Client: My target is a cupin domain protein from Actinomycetota: MELVHLTPTADELLAAAREASSGRAARSIRSGRDARLRQTLMALTRGRGLDDHVAPGEATLQVVVGSVRLRWEEQALDLDAGDWVELPDAVHALDAETDAVVLLTVSVR

The starting design is an antibody Fv: VH: QVQLVESGGGVVQPGRSLRLSCAASGFNFEEAQMHWVRQAPGKGLEWVAVMFDIYNIIDYVDSVKGRFTISRDNSKNTLYLQMNRLRAEDTAVYYCARLNITYDPDDGKKAYLTFDVWGQGTTVTVSS VL: DIQMTQSPSSLSASVGDRVTITCRASQGIDYYLGWYQQKPGKAPKRLIYAADNLASGVPSRFSGSGSGTEFTLTISSVQPEDFVTYYCLQDYYRPFTFGGGTKVEIK

How does it sit?

Consultant: Mostly through its heavy chain. Binder residues here carry HC or LC, numbered sequentially along each chain, and unprefixed residues are the target's. HC E30 and HC E31 form salt bridges with R24, CDR-H2 lies against H53, P56 and nearby strands, CDR-H3 reaches V54 and V91, and CDR-L3 meets V108 and R109. All structures and outcomes here are computed, with no binding measured.

Client: The first step is HC I54->W/Y55->T/I101->N. HC I54 touches L50, HC Y55 hydrogen-bonds to H53 and contacts A55, P56 and V106, and HC I101 lies along D52 to V54 and V91. Is binding lost?

Consultant: Yes, predicted binding falls sharply, and the antibody cannot be placed reliably. Any of these changes could be responsible, so the start remains the reference, the design to beat.

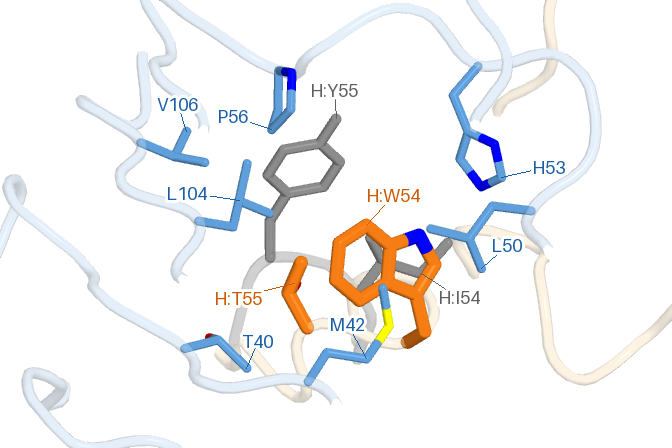
HC Y55->T/I54->W near target L50, H53, P56 and V106, with old side chains gray, new ones orange and target residues blue. The close-ups each come from a single predicted structure, whose polar contacts are dashed; the description keeps to bonds found in a majority of the models.

Client: Next is HC N100->G/K109->A/A111->G, in CDR-H3. HC N100 has no lasting contact, HC K109 touches E73, and HC A111 grazes V54 and V91. Does this outperform the reference?

Consultant: Yes, it is predicted to, and it becomes the reference. HC A109 keeps E73 and adds a backbone hydrogen bond with V91. HC Y103 gains a hydrogen bond to D52, while HC D59 loses its salt bridge with R38. Smaller residues may let the loop settle closer, though no single change can take the credit.

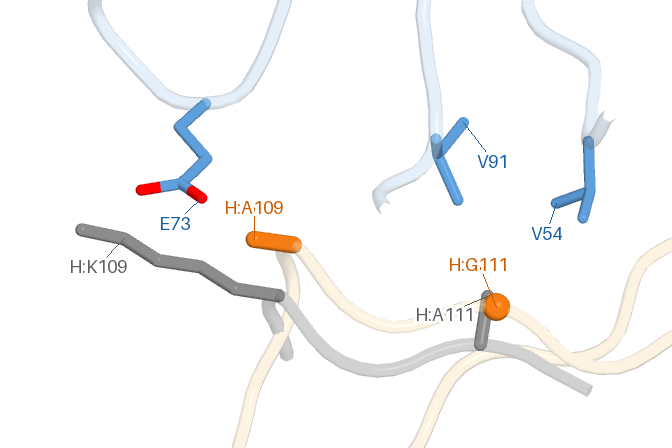
HC K109->A/A111->G beside target V54, E73 and V91.

Client: With HC I57->Y/L113->T, where HC I57 touches P56 and V108 and HC L113 touches V54, does it still hold on as well?

Consultant: Yes, and even better in the model, so both carry forward. The new residues keep the same partners. HC Y55 gains a hydrogen bond to H92, HC F52 reaches H53 and LC R94 reaches R109, although HC Y103 and HC A109 lose their links to V91. Tyrosine's broad ring may suit the nonpolar P56 and V108, but its effect is not isolated.

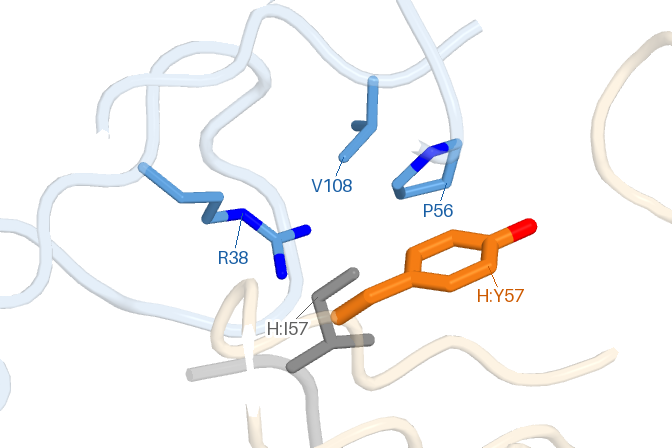
HC I57->Y with target R38, P56 and V108.

Client: Take HC T113->F/LC Y92->D. HC T113 touches V54, and LC Y92 lies against R109 with a backbone hydrogen bond. Does binding suffer?

Consultant: Yes, the predicted decline is large. LC D92 trades those contacts for a salt bridge with R109. HC F113 still touches V54, but HC F52 loses H53. The larger ring may crowd that area, and the new charge pair is no rescue.

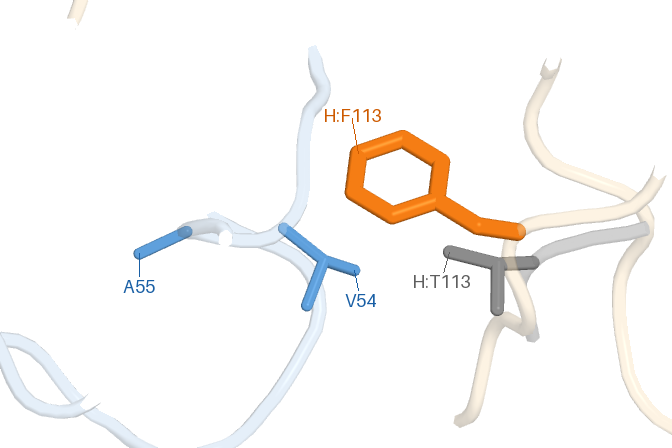
HC T113->F beside target V54 and A55.

Client: Does LC Y92->F/Y93->R beat the reference? Both tyrosines rest against R109.

Consultant: No, they are predicted to perform alike, and the reference stays. Both replacements keep the R109 contacts, and the salt bridge from HC D59 to R38 returns. Neither hydroxyl seems necessary.

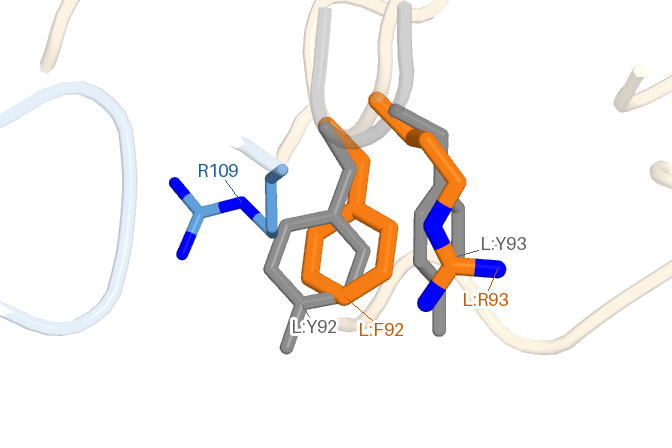
LC Y92->F/Y93->R with target R109.

Client: Now HC Y55->R/Y57->R/LC Y32->I. HC Y55 bonds to H53 and H92, HC Y57 covers P56 and V108, and LC Y32 skims D89 and R109. Does it hold on as well?

Consultant: No, it is expected to hold far less well, with no dependable placement. Arginines probably suit the nonpolar surface around P56 poorly, though the changes cannot be separated.

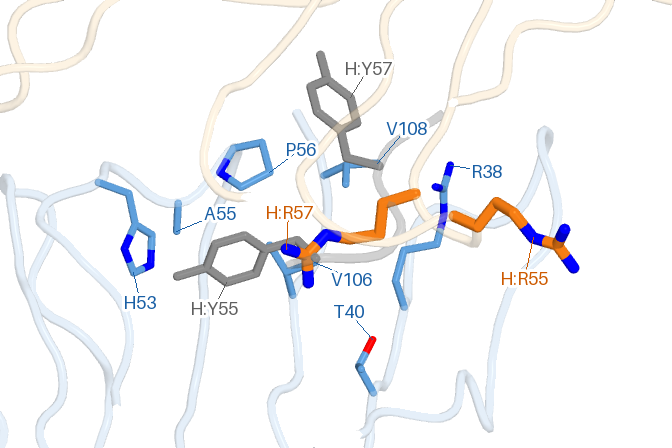
HC Y55->R/Y57->R laid onto the earlier design's pose, near target H53, P56, V106 and V108.

Client: What about HC Y55->A alone? Besides bonding to the histidines, that tyrosine contacts A55, P56 and V106. Is binding lost?

Consultant: Yes, computed binding drops steeply. Alanine keeps only P56. The tyrosine looks like an anchor, combining a large nonpolar face with hydrogen bonding that a methyl group cannot supply.

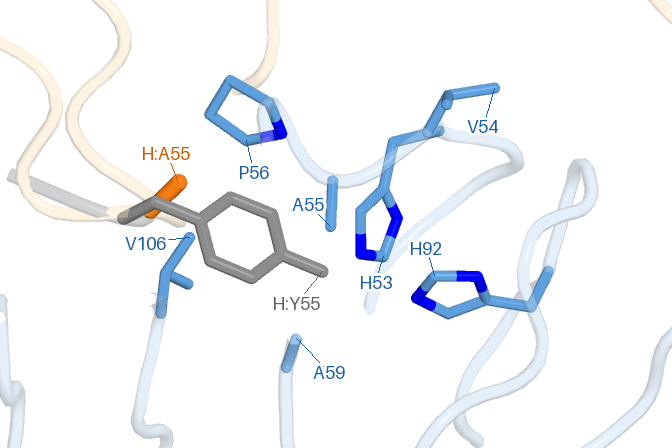
HC Y55->A among target H53, A55, P56, H92 and V106.

Client: Then LC Y32->W/R94->I. LC Y32 only brushes D89 and R109. LC R94 touches V108 and R109 and bonds to R109's backbone, but sits near the like-charged R38. Does this outperform the reference?

Consultant: No, it underperforms badly in the prediction. Neither new residue keeps a lasting contact, and LC Y92 no longer rests against R109. Any relief from repulsion seems outweighed by the light chain's loosened grip.

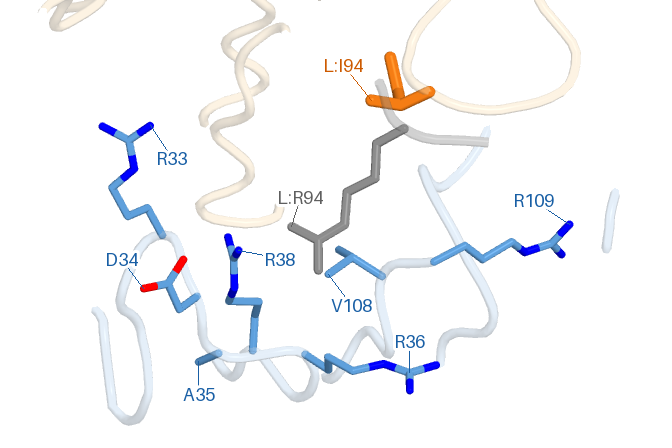
LC R94->I near target R38, V108 and R109.

Client: With HC Y55->S, replacing the tyrosine that meets H53, H92, P56 and V106, does it hold on as well?

Consultant: No, modelled binding is far weaker and the placement is uncertain. Serine offers a hydroxyl, but presumably lacks the ring's reach and bulk.

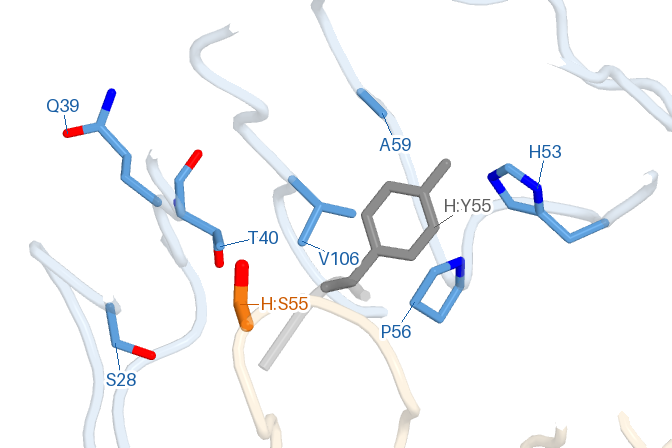
HC Y55->S laid onto the earlier design's pose, near target H53, P56 and V106.

Client: In HC F52->L/K110->G, HC F52 lies against H53 and P56, and HC K110 just reaches E73. Is binding lost?

Consultant: Yes, predicted binding declines. Neither replacement stays in contact, although HC I58 gains a backbone hydrogen bond to R38. The missing ring is the likelier cause, since the lysine touches so little.

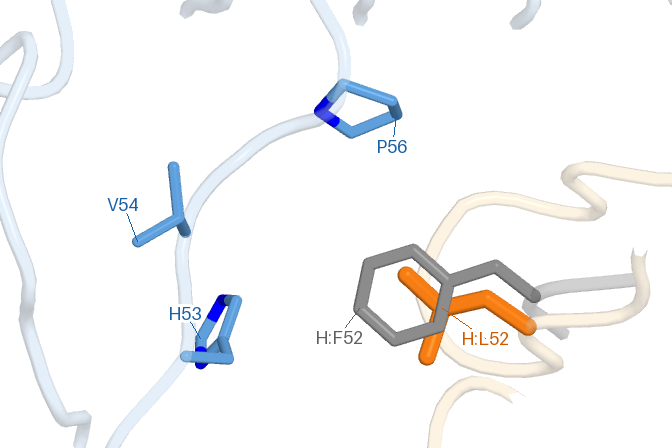
HC F52->L beside target H53, V54 and P56.

Client: HC Y103 hydrogen-bonds to D52. Does HC Y103->G do better than the reference?

Consultant: No, it is predicted to do worse. Glycine loses the bond, and a new one from HC N56 to R30's backbone does not compensate. The tyrosine probably helps secure CDR-H3.

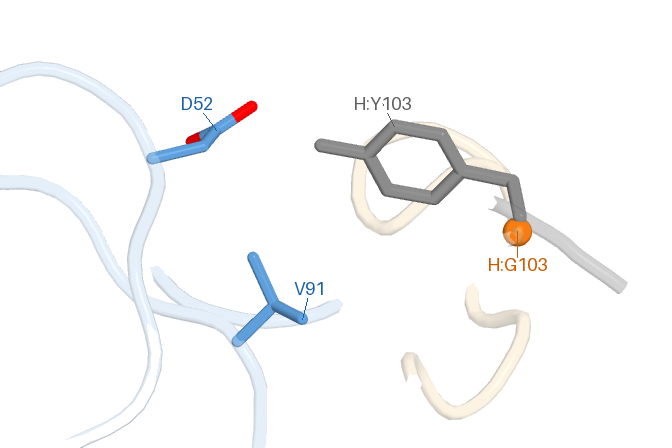
HC Y103->G near target D52 and V91.

Client: Consider HC I58->V/Y103->L/LC Y92->Q. HC I58 grazes R33 and R38, HC Y103 bonds to D52, and LC Y92 rests on R109. Does it hold on as well?

Consultant: No, much less well by prediction. HC V58 makes a backbone hydrogen bond to R38, but HC L103 loses D52 and LC Q92 hardly reaches R109. Those losses may add up.

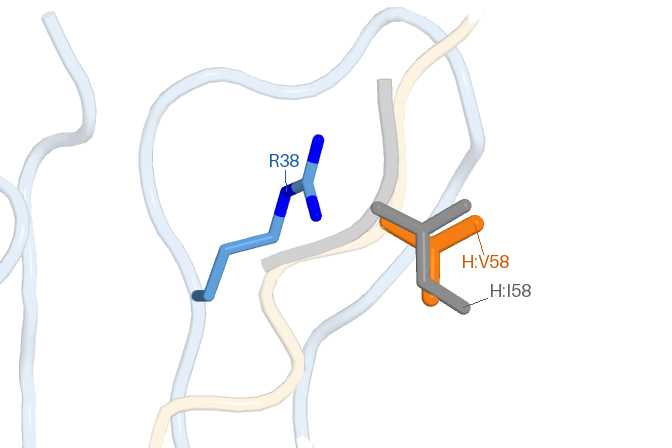
HC I58->V beside target R38.

Client: Is binding lost with LC Y92->K, replacing the tyrosine that touches R109 and shares a backbone hydrogen bond with it?

Consultant: No, predicted binding is preserved, and the reference stays. Lysine keeps both interactions despite sharing R109's charge. Its long carbon chain may stand in for the ring.

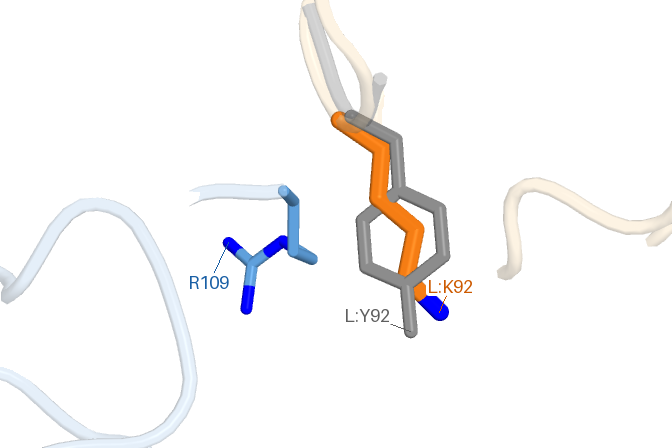
LC Y92->K with target R109.

Client: HC Y112 lightly touches V91. Does HC Y112->F outperform the reference?

Consultant: No, the model rates them alike, so it is not kept. Phenylalanine makes the same glancing contact, suggesting the hydroxyl contributes little.

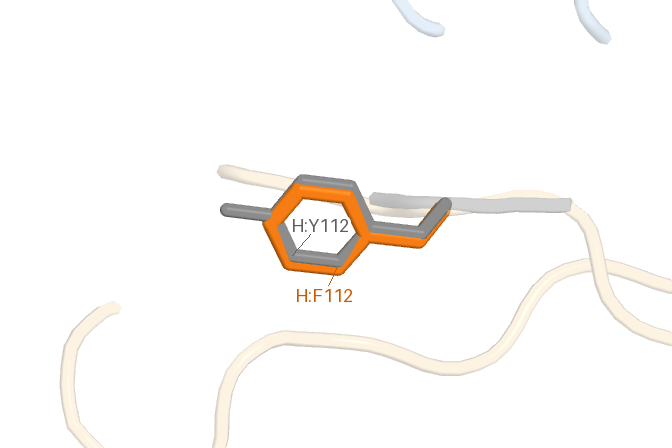
HC Y112->F, with no target residue close enough to draw.

Client: And HC F52->Q/LC Y92->G, where the old rings meet H53 and P56, and R109, respectively? Does it hold on as well?

Consultant: No, it is expected to hold less well. HC Q52 only skims V54 and P56, and LC G92 keeps just the backbone bond. Either lost ring could matter, though this again fits an aromatic preference at HC 52.

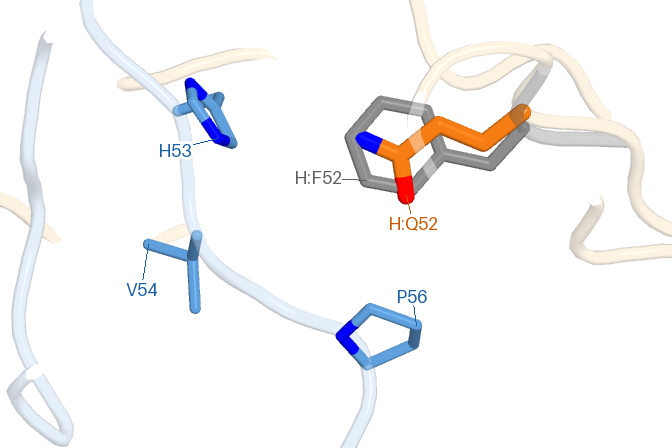
HC F52->Q near target H53, V54 and P56.

Client: HC E31 touches R24, L50 and D51, with a salt bridge to R24 and a hydrogen bond to D51's backbone, close to that residue's negative charge. Is binding lost with HC E31->D?

Consultant: No, predicted binding improves, making this the reference. Aspartate keeps the salt bridge, the hydrogen bond and the nearby like charge, while giving up nonpolar contact with R24 and L50. The contacts do not explain the gain, though a shorter side chain may be easier to hold in place.

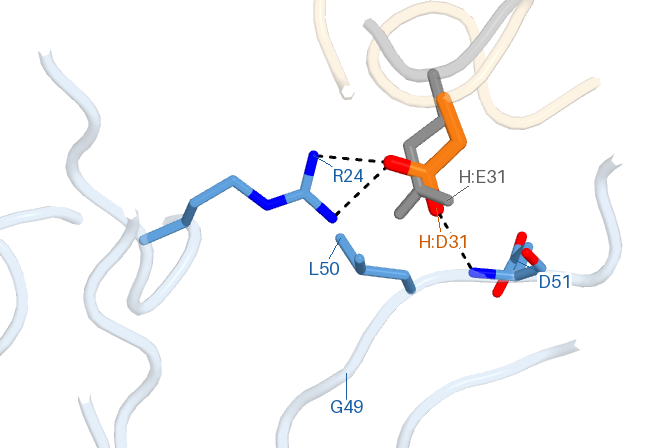
HC E31->D among target R24, G49, L50 and D51.

Client: In HC I58->K/T113->M/LC Y93->E, HC I58 now has a backbone bond to R38, HC T113 touches V54, and LC Y93 touches R109. Does it outperform the reference?

Consultant: No, it falls far short in the prediction. HC M113 and LC E93 keep their partners, but HC K58 loses the bond to R38. HC Y55 also loses H92, and LC R94 no longer lies against R109. Charge repulsion at R38 or bulk near V54 could be shifting the interface.

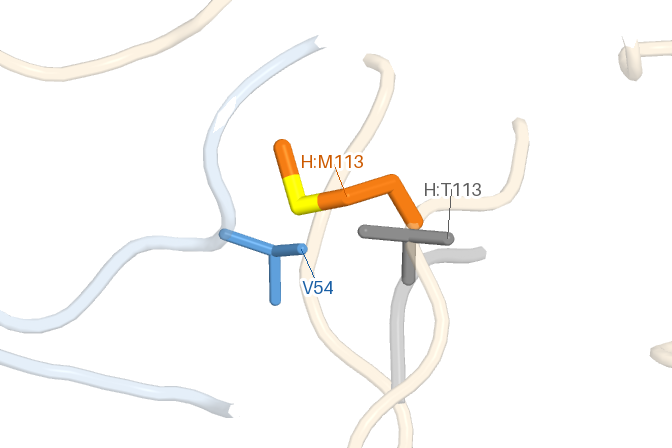
HC T113->M beside target V54.

Client: Which design is best overall?

Consultant: The one carrying HC E31->D/I57->Y/N100->G/K109->A/A111->G/L113->T, with its light chain unchanged. It is predicted to bind far better than the start, with a confidently modelled interface.

Its sequence is: VH: QVQLVESGGGVVQPGRSLRLSCAASGFNFEDAQMHWVRQAPGKGLEWVAVMFDIYNYIDYVDSVKGRFTISRDNSKNTLYLQMNRLRAEDTAVYYCARLGITYDPDDGAKGYTTFDVWGQGTTVTVSS VL: DIQMTQSPSSLSASVGDRVTITCRASQGIDYYLGWYQQKPGKAPKRLIYAADNLASGVPSRFSGSGSGTEFTLTISSVQPEDFVTYYCLQDYYRPFTFGGGTKVEIK

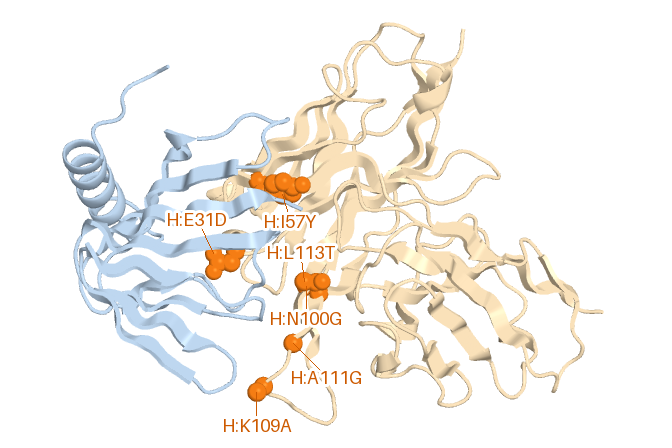
The final complex, with the target pale blue, the binder pale orange and side chains that differ from the start as orange spheres.

Client: So what does this target want from a binder?

Consultant: Above all, the predictions favor tyrosine at HC 55, bonding to H53 and H92 and, in the final design, contacting A55, P56, L87, L104 and V106. They also favor tyrosine at HC 103 for D52 and aspartate at HC 31 for R24 and D51's backbone.

From combined changes, and so less certainly, they favor aromatic rings at HC 52 and HC 57 around P56, small residues at HC 100, HC 109 and HC 111, threonine at HC 113 beside V54, and arginine at LC 94. LC 92 accepts tyrosine, phenylalanine or lysine, all of which stay against R109.

They argue against shrinking HC Y55 or removing HC Y103's side chain and, more tentatively, against arginines around P56 or phenylalanine or methionine at HC 113. Variants adding an acid opposite R109 also fare poorly, so opposite charges alone do not promise better predicted binding.